The target was the sensor domain-containing protein from Mycobacteroides.

Target sequence: MATIYAPLRATSVRILGLLAAIMLAHTPAVAQADPSPRPIDTWLASIEEARQAADFPRLEPVEGTPVDAPQQDAPTTPNDCKAAFGQQAAYGSSSFTAFRSTTYRGFTDTEPGKPRGIVMITQSIGLYADHRAAQDALNLLAPSLTKCTELHDKLFDFTTSKPDPSTIKLVASFHTNALYKVKSSALVHVSVMGIPNSEQATQAILDRIASRIT

Starting minibinder sequence: MKKFKIEELVDIAGLPFLHIIAKKGVTAEEVVRELKEKKGIDAAILYQEELDDGNLRLFIQDEKKPITPEIVEE

Co-folded model of the target and the binder:
């Protein structure tokens, strides 16, 4: 086991060598493998899983995703409404230790000369110090979203509900569904827009992500 | 005389959309055609709805390139 150059090489020599033993395999300069991804990098649904869940094979990744930080919310959105479909307000009100998000988008087929429709899927995870921190982040969302609905702002015309203490559901017009859910130390968000089965697709994607979070 | 107005950019799920109000009787196809001809936008529609006054609301993106704030300034 010599310098891998000489390393690996000496072979042999004679290998000899003694010793030889080696050696010989010497080594080598070996090709380095890429480091393993962080666990959070493996939890989101893949493009193929999203295509299957939505029954929409034309989804493609949006340029610039995945991202590791919450995207900035629009300054013109009312503060109580920013978490409906934005990330900075949803995750940045508490201290997360890691974040990841991807967006998939596709366009419907239509008759020539007719405008195409947009299908959009966003998924994100914020990892917190522990379960309580993740649950606290979720609990801060609920009253803000309720206040948003009370503004009766036509741009944020949605309803909210809590199917259980760790989940918030949002439903808006045009086949738009979103879920926030705590699993372990993570807050997960999934939204699906523009398909008739958006409720089912949102749940299917969320379930896939949650099954991976330990 | 304008058939529609680009009101603002709206962020929906982290992506910018054009919020457009078109006058009563103007179709989504007319808006899309005019956006192509005058602004070079290949518009795709997330959402459209007829408002109580008969005007048409649209949320759109360009299929080819990101929408920038300059588009709103006319």
């Amino acid at each position: 086991m010599a310098t891998i150059y000489a390393p690996l090489r000496a072979t042999s020599v004679r290998i000899l060598g003694l010793l030889a033993a080696i050696m010989l395999a010497h080594t080598p300069a070996v090709a380095q493998a890429d480091p393993s991804p962080r666990p959070i990098d493996t939890w989101l649904a893949s493009i193929e899983e999203a295509r299957q869940a939505a029954d929409f094979p034309r989804l493609e990744p949006v340029e610039g995703t995945p991202v590791d930080a919450p995207q900035q919310d629009a300054p013109t959105t009312p503060n109580d409404c920013k978490a409906a479909f934005g990330q900075q307000a949803a995750y940045g009100s508490s201290s997360f230790t890691a974040f990841r998000s991807t967006t998939y988008r596709g366009f419907t087929d239509t008759e020539p000369g007719k405008p195409r429709g947009i299908v959009m899927i966003t998924q994100s995870i914020g990892l917190y110090a522990d379960h309580r921190a993740a649950q606290d982040a979720l609990n801060l969302l609920a009253p803000s979203l309720t206040k948003c609905t009370e503004l009766h702002d036509k741009l944020f015309d949605f309803t909210t509900s809590k199917p259980d203490p760790s989940t918030i559901k949002l439903v808006a017009s045009f086949h738009t569904n979103a879920l926030y859910k705590v699993k372990s130390s993570a807050l997960v968000h999934v939204s699906v827009m523009g398909i008739p089965n958006s409720e089912q697709a949102t749940q299917a994607i969320l379930d896939r992500i949650a099954s991976r979070i330990t | 005389m304008k058939k529609f107005k680009i009101e603002e950019l709206v962020d929906i799920a982290g992506l910018p959309f054009l919020h457009i109000i078109a006058k009563k009787g103007v179709t989504a196809e007319e808006v899309v055609r005019e956006l192509k001809e005058k602004k070079g936008i290949d518009a795709a529609i997330l959402y459209q709805e007829e408002l109580d006054d008969g005007n048409l609301r649209l949320f759109i993106q360009d299929e080819k390139k990101p929408i920038t704030p300059e588009i709103v300034e006319e």

Every structure and binding effect described here was computed, and none was measured.

## Variant 1: I45Y

With I45Y, predicted affinity was lower than for the starting design, our first baseline. In the binder's third strand, I45 lay against target P115 while its backbone hydrogen-bonded to target R116 and I118. Tyrosine kept all of this, and binder I12 even gained contact with target F85, so the contacts did not explain the loss. Perhaps the compact, branched isoleucine fitted beside the proline better than a large ring.

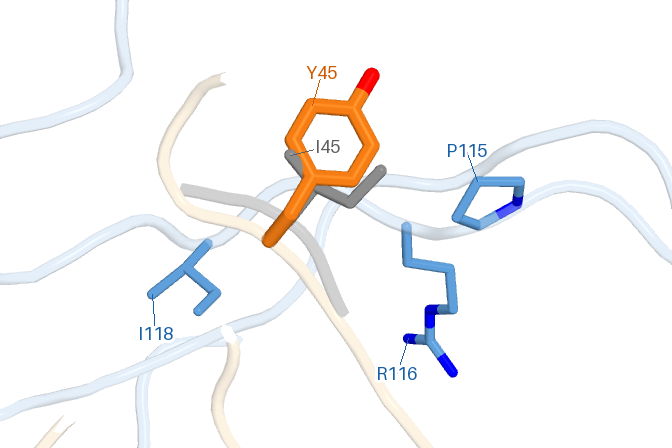
I45Y is shown with target P115, R116 and I118, the old side chain in gray, the new one in orange and the target's residues in blue. These views use one predicted model apiece and draw its polar contacts as dashes; some don't hold up in repeat predictions, and the text doesn't count them.

## Variant 2: L15K/I45M

L15K/I45M came out behind the baseline in the prediction. On the binder's second strand, L15 had rested against target V62 and M120. Lysine kept M120 and hydrogen-bonded to target Q71 and T103, but gave up V62. M45 preserved the isoleucine's contacts, while binder H19 lost target L155 and binder L46 lost target I118. The new hydrogen bonds may not have repaid the lost nonpolar packing, though either substitution could have been responsible.

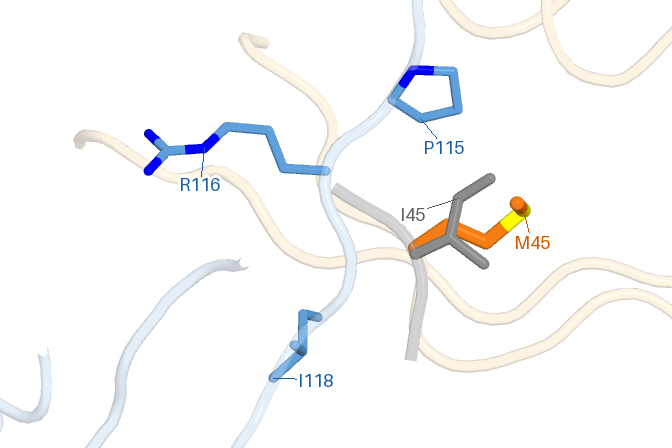
I45M is shown with target P115, R116 and I118.

## Variant 3: E63K

Reversing a charge with E63K was expected to hurt binding. Binder E63, in a loop, touched target F107 and R116 and formed a salt bridge with the arginine. Lysine still reached both residues, but now placed a positive charge beside another. With only one substitution involved, the likely reading was that attraction had turned into repulsion.

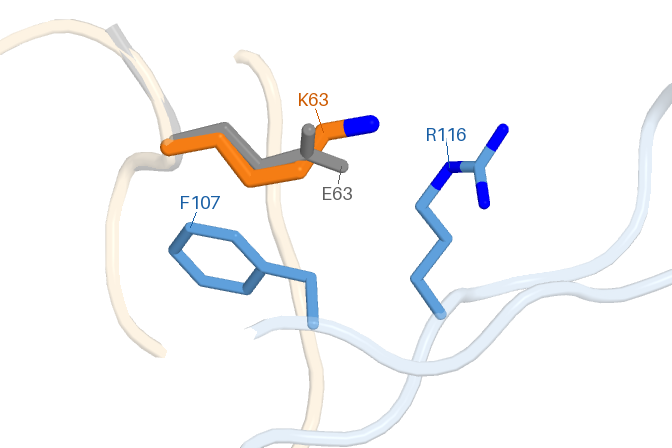
E63K is shown with target F107 and R116.

## Variant 4: E8T/L46M

The E8T/L46M variant was a poorer predicted binder than the baseline. E8, in the binder's first strand, had only grazed target L155, and threonine made no lasting contact. In the third strand, L46 sat among target I118, F174 and M193. Methionine kept I118 and F174 but lost M193, and binder H19 lost target L155. A flexible chain may have filled this hydrophobic patch less well, but its effect could not be separated from that of E8T.

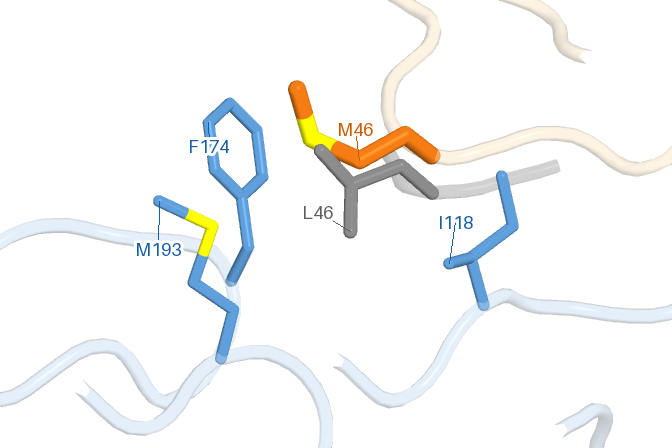
L46M is shown with target I118, F174 and M193.

## Variant 5: L15I/A44L

Predicted affinity was far lower with L15I/A44L. The complex could not be modelled with confidence, leaving no new contacts to read. In the baseline, binder L15 met target V62 and M120, and binder A44 lay against target F107 and I118, next to the backbone hydrogen bonds of its neighbor I45. Leucine might have been too bulky there, or isoleucine's branching might have disturbed position 15.

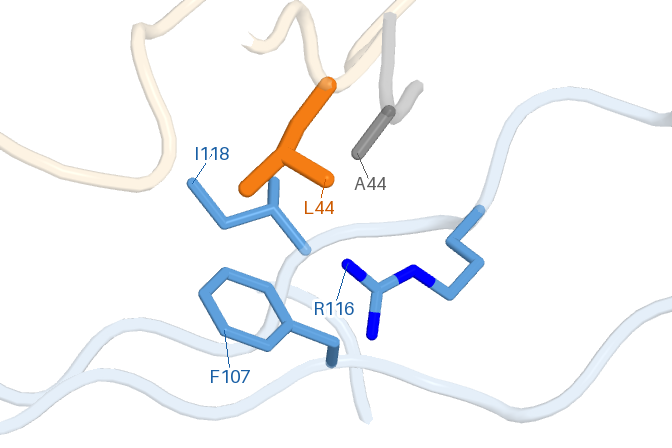
A44L is shown with target F107, R116 and I118.

## Variant 6: L46F

L46F left predicted affinity about the same, and the baseline stayed. Phenylalanine reached target I118, F174 and M193, just as leucine had. Elsewhere, binder E49 gained a salt bridge to target K154, while binder H19 lost target L155. The patch apparently had room for an aromatic ring without rewarding it.

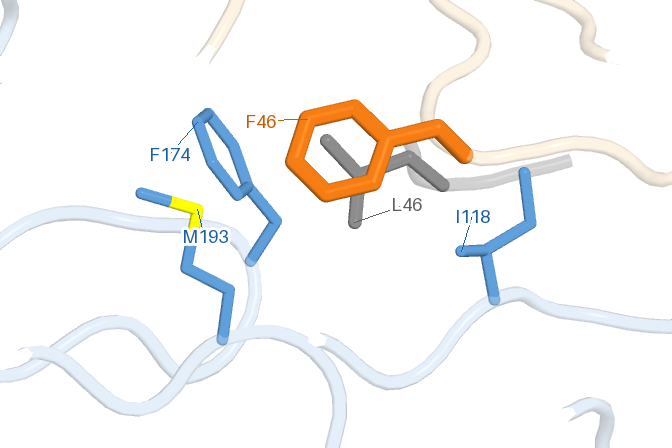
L46F is shown with target I118, F174 and M193.

## Variant 7: I45F/E63D

In the prediction, I45F/E63D came out far behind. Yet F45 retained the packing on target P115 and the backbone hydrogen bonds, and the shorter D63 still touched target F107 and formed the salt bridge to target R116. The visible change was that binder K64 now lay near R116, with the same charge. That repulsion may have added to the cost of a ring at position 45, but the contacts hardly accounted for so large a drop.

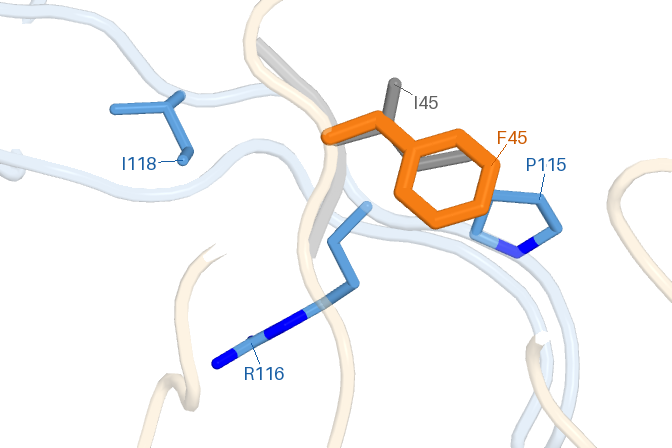
I45F is shown with target P115, R116 and I118, with the old binder laid onto the new pose.

## Variant 8: F17Y

Adding a hydroxyl through F17Y gave a poorer predicted binder. F17, on the binder's second strand, rested on target M120. Tyrosine kept that contact and also reached target I118, but formed no hydrogen bond to the target. One plausible reason for the loss was the cost of placing an unpaired polar group among nonpolar side chains.

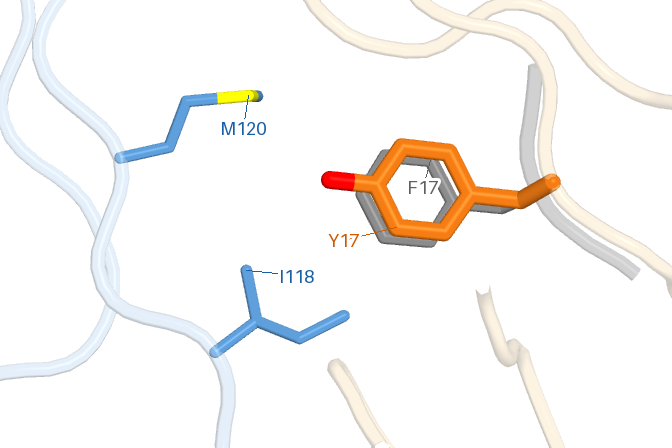
F17Y is shown with target I118 and M120.

## Variant 9: A13N/Y47K

With A13N/Y47K, predicted affinity was higher, and this variant became the baseline. A13, in the loop between the binder's first two strands, had touched target M193 and made a backbone hydrogen bond with target F85. Asparagine instead lay against target F85, M120 and T122 and hydrogen-bonded to target S191. In the third strand, K47 kept the tyrosine's hydrogen bond to target S173 and its contact with target F174, though it no longer packed against the serine. An amide reaching a target hydroxyl offered an attractive explanation, but neither substitution was tried alone.

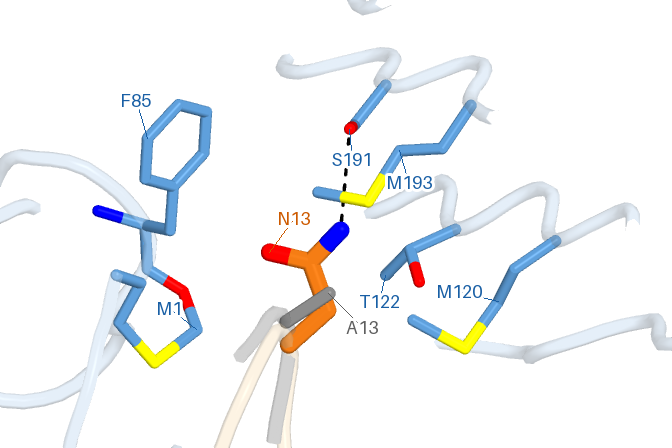
A13N is shown with target M1, F85, M120, T122, S191 and M193.

## Variant 10: R57M

R57M was expected to help binding, and it was carried forward. In the binder's fourth strand, R57 had only brushed target K154 and L155, whereas methionine settled against K154. Binder E49 also gained a salt bridge to that lysine, binder K47 hydrogen-bonded to its backbone, and binder I12 picked up target F85. Removing a positive charge probably made K154 easier to accommodate, with methionine offering a nonpolar surface to its long side chain.

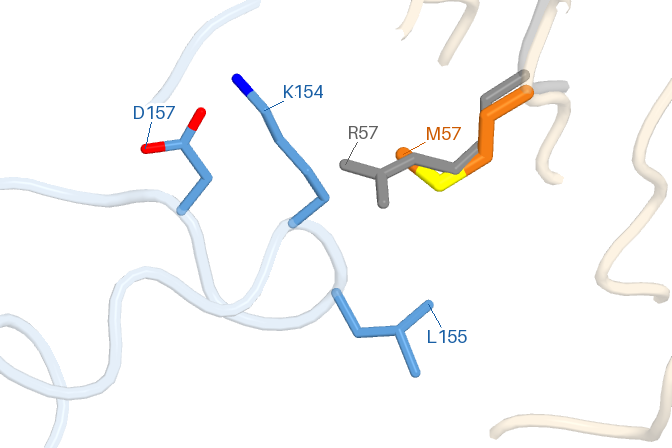
R57M is shown with target K154, L155 and D157.

## Variant 11: D11L/E73M

D11L/E73M came out about level with the baseline in the prediction and was not kept. Binder D11, in the first strand, had made only glancing contact with target A74 and F85, while leucine lay against target Q72, D73 and A74. The binder's own loop position 73 had no lasting target contact with either side chain. Meanwhile, binder N13 lost its hydrogen bond to target S191, and binder M57 lost target K154. Gains and losses may simply have cancelled.

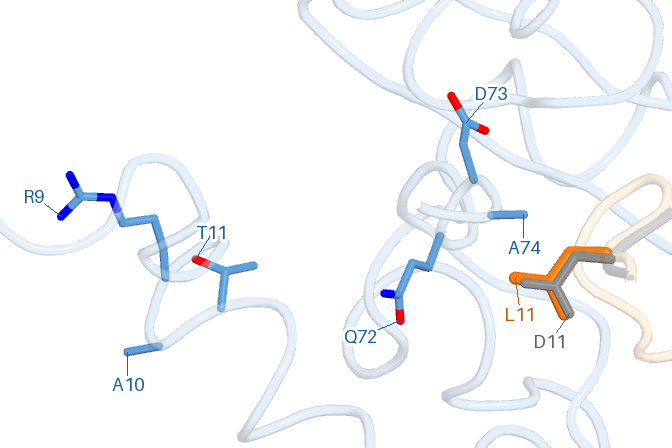
D11L is shown with target R9, A10, T11, Q72, D73 and A74.

## Variant 12: L15A/E49V

L15A/E49V made a much poorer predicted binder, and the pose shifted. Alanine at binder position 15 lost target V62 and scarcely reached M120. In the third strand, valine touched target K154 but gave up the salt bridge E49 had made with it, along with an unfavorable approach to target D157.

Binder H19 lost target L155, and binder K47 lost the backbone of K154. New polar contacts linked binder E8, K47 and D52 to target T76, D157 and K154, respectively. These apparently could not make up for what was lost, although the pair did not reveal which substitution mattered more.

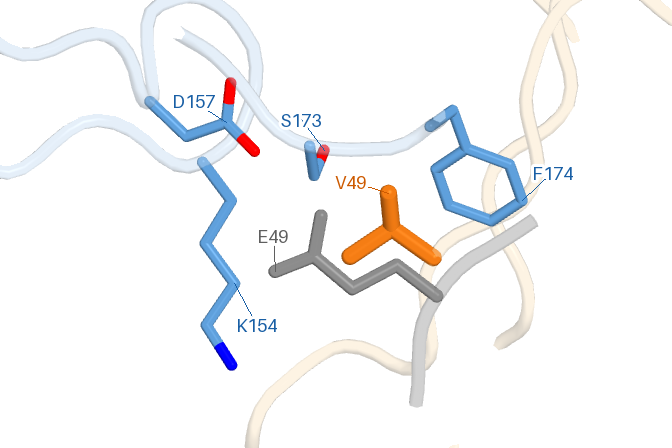
E49V is shown with target K154, D157, S173 and F174.

## Variant 13: G14P/F59Y

Predicted affinity was lower for G14P/F59Y. Binder G14, in the loop beside N13, had skimmed target Q71 and F85, while proline met target T65 and T103. In the fourth strand, Y59 lay on target L155 as phenylalanine had.

The pose moved, bringing binder V10, L15 and K47 to target L155, R105 and D157, respectively. However, binder I12 lost target M193, and binder N13 lost both target T122 and the backbone hydrogen bond to F85 that it made in the baseline. Rigid proline may have distorted the loop, though a cost from the tyrosine could not be excluded.

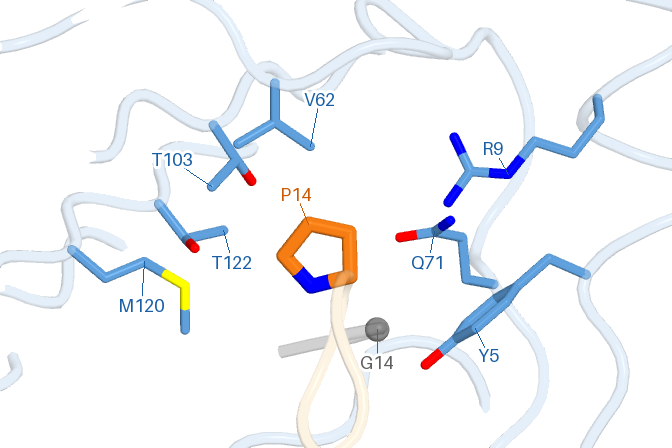
G14P is shown with target Y5, R9, V62, Q71, T103, M120 and T122.

## Variant 14: K5T/E29G

K5T/E29G was expected to hurt binding severely, and it yielded no reliable model of the complex. K5, in the binder's first strand, had no lasting target contact. E29, in its first helix, lay against target K114 and P115 and formed a salt bridge with the lysine. Glycine would remove those side-chain interactions and tends to destabilize helices, making E29G the likelier cause, though it was not tested alone.

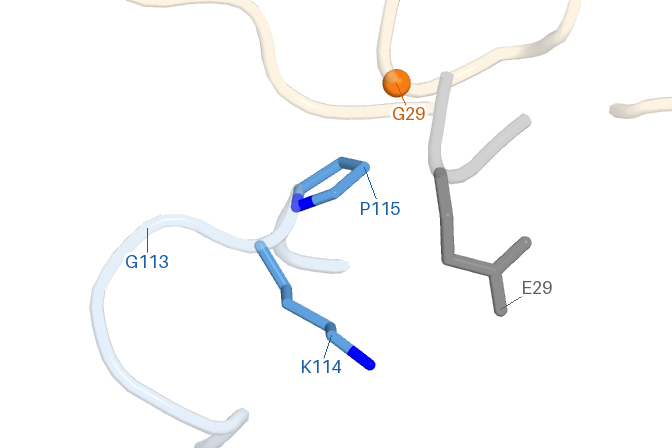
E29G is shown with target G113, K114 and P115.

## Variant 15: V10I/I71D

V10I/I71D came out ahead in the prediction, and both substitutions were kept. V10, in the binder's first strand, had barely reached target L155. Isoleucine, larger by one carbon, packed against both L155 and F156. Binder loop position 71 made no lasting target contact before or after. Fuller hydrophobic packing was the natural inference, but an indirect contribution from I71D remained possible.

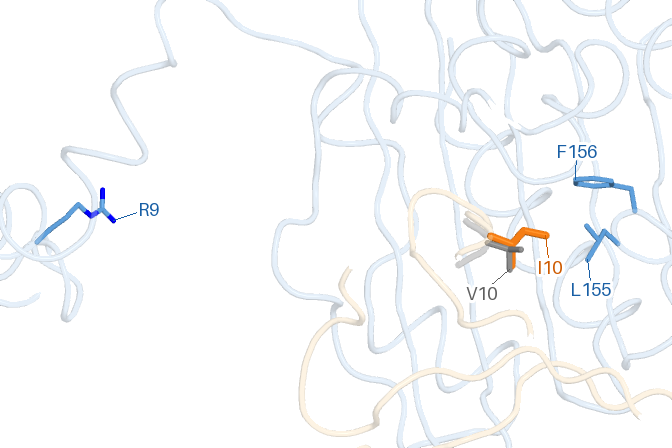
V10I is shown with target R9, L155 and F156.

## What the predictions favored

The best design carried V10I/A13N/Y47K/R57M/I71D. Its predicted affinity was far higher than at the start, and its interface was modelled with confidence.

Final sequence: MKKFKIEELIDINGLPFLHIIAKKGVTAEEVVRELKEKKGIDAAILKQEELDDGNLMLFIQDEKKPITPEDVEE

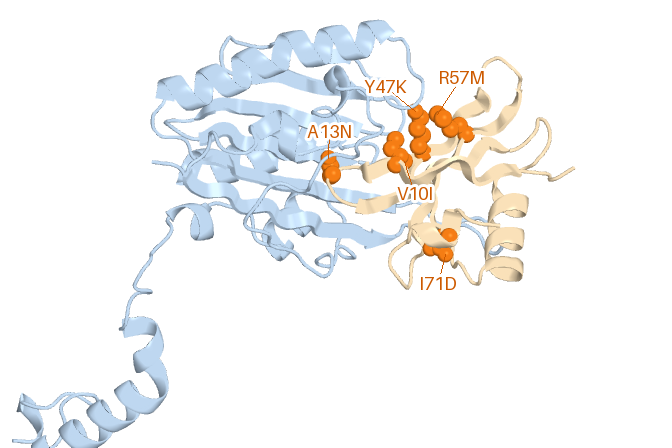
The final complex is shown with the target in pale blue, the binder in pale orange and the side chains that differ from the start as orange spheres.

The predictions favored a binder strand whose backbone paired with target R116 and I118, with isoleucine at binder position 45 and, less certainly, a small residue at 44. Around it they favored nonpolar side chains: binder I12, L15 and F17 against target M120 and its neighbors, leucine or phenylalanine at 46 against target I118, F174 and M193, and binder I10 and F59 against target L155.

Polar groups were favored where they had partners. Binder E29, E49 and E63 met target K114, K154 and R116, respectively, and binder Q61 hydrogen-bonded to target R105. Binder N13 reached target T122 and S191, while binder K47 bonded to the backbone of target K154, whose side chain lay against binder M57.

The single substitutions argued against tyrosine at binder position 17 or 45, and against positive charge at 57 or 63. The paired ones added more tentative warnings against replacing binder L15, enlarging A44, or placing proline at 14 or glycine at 29.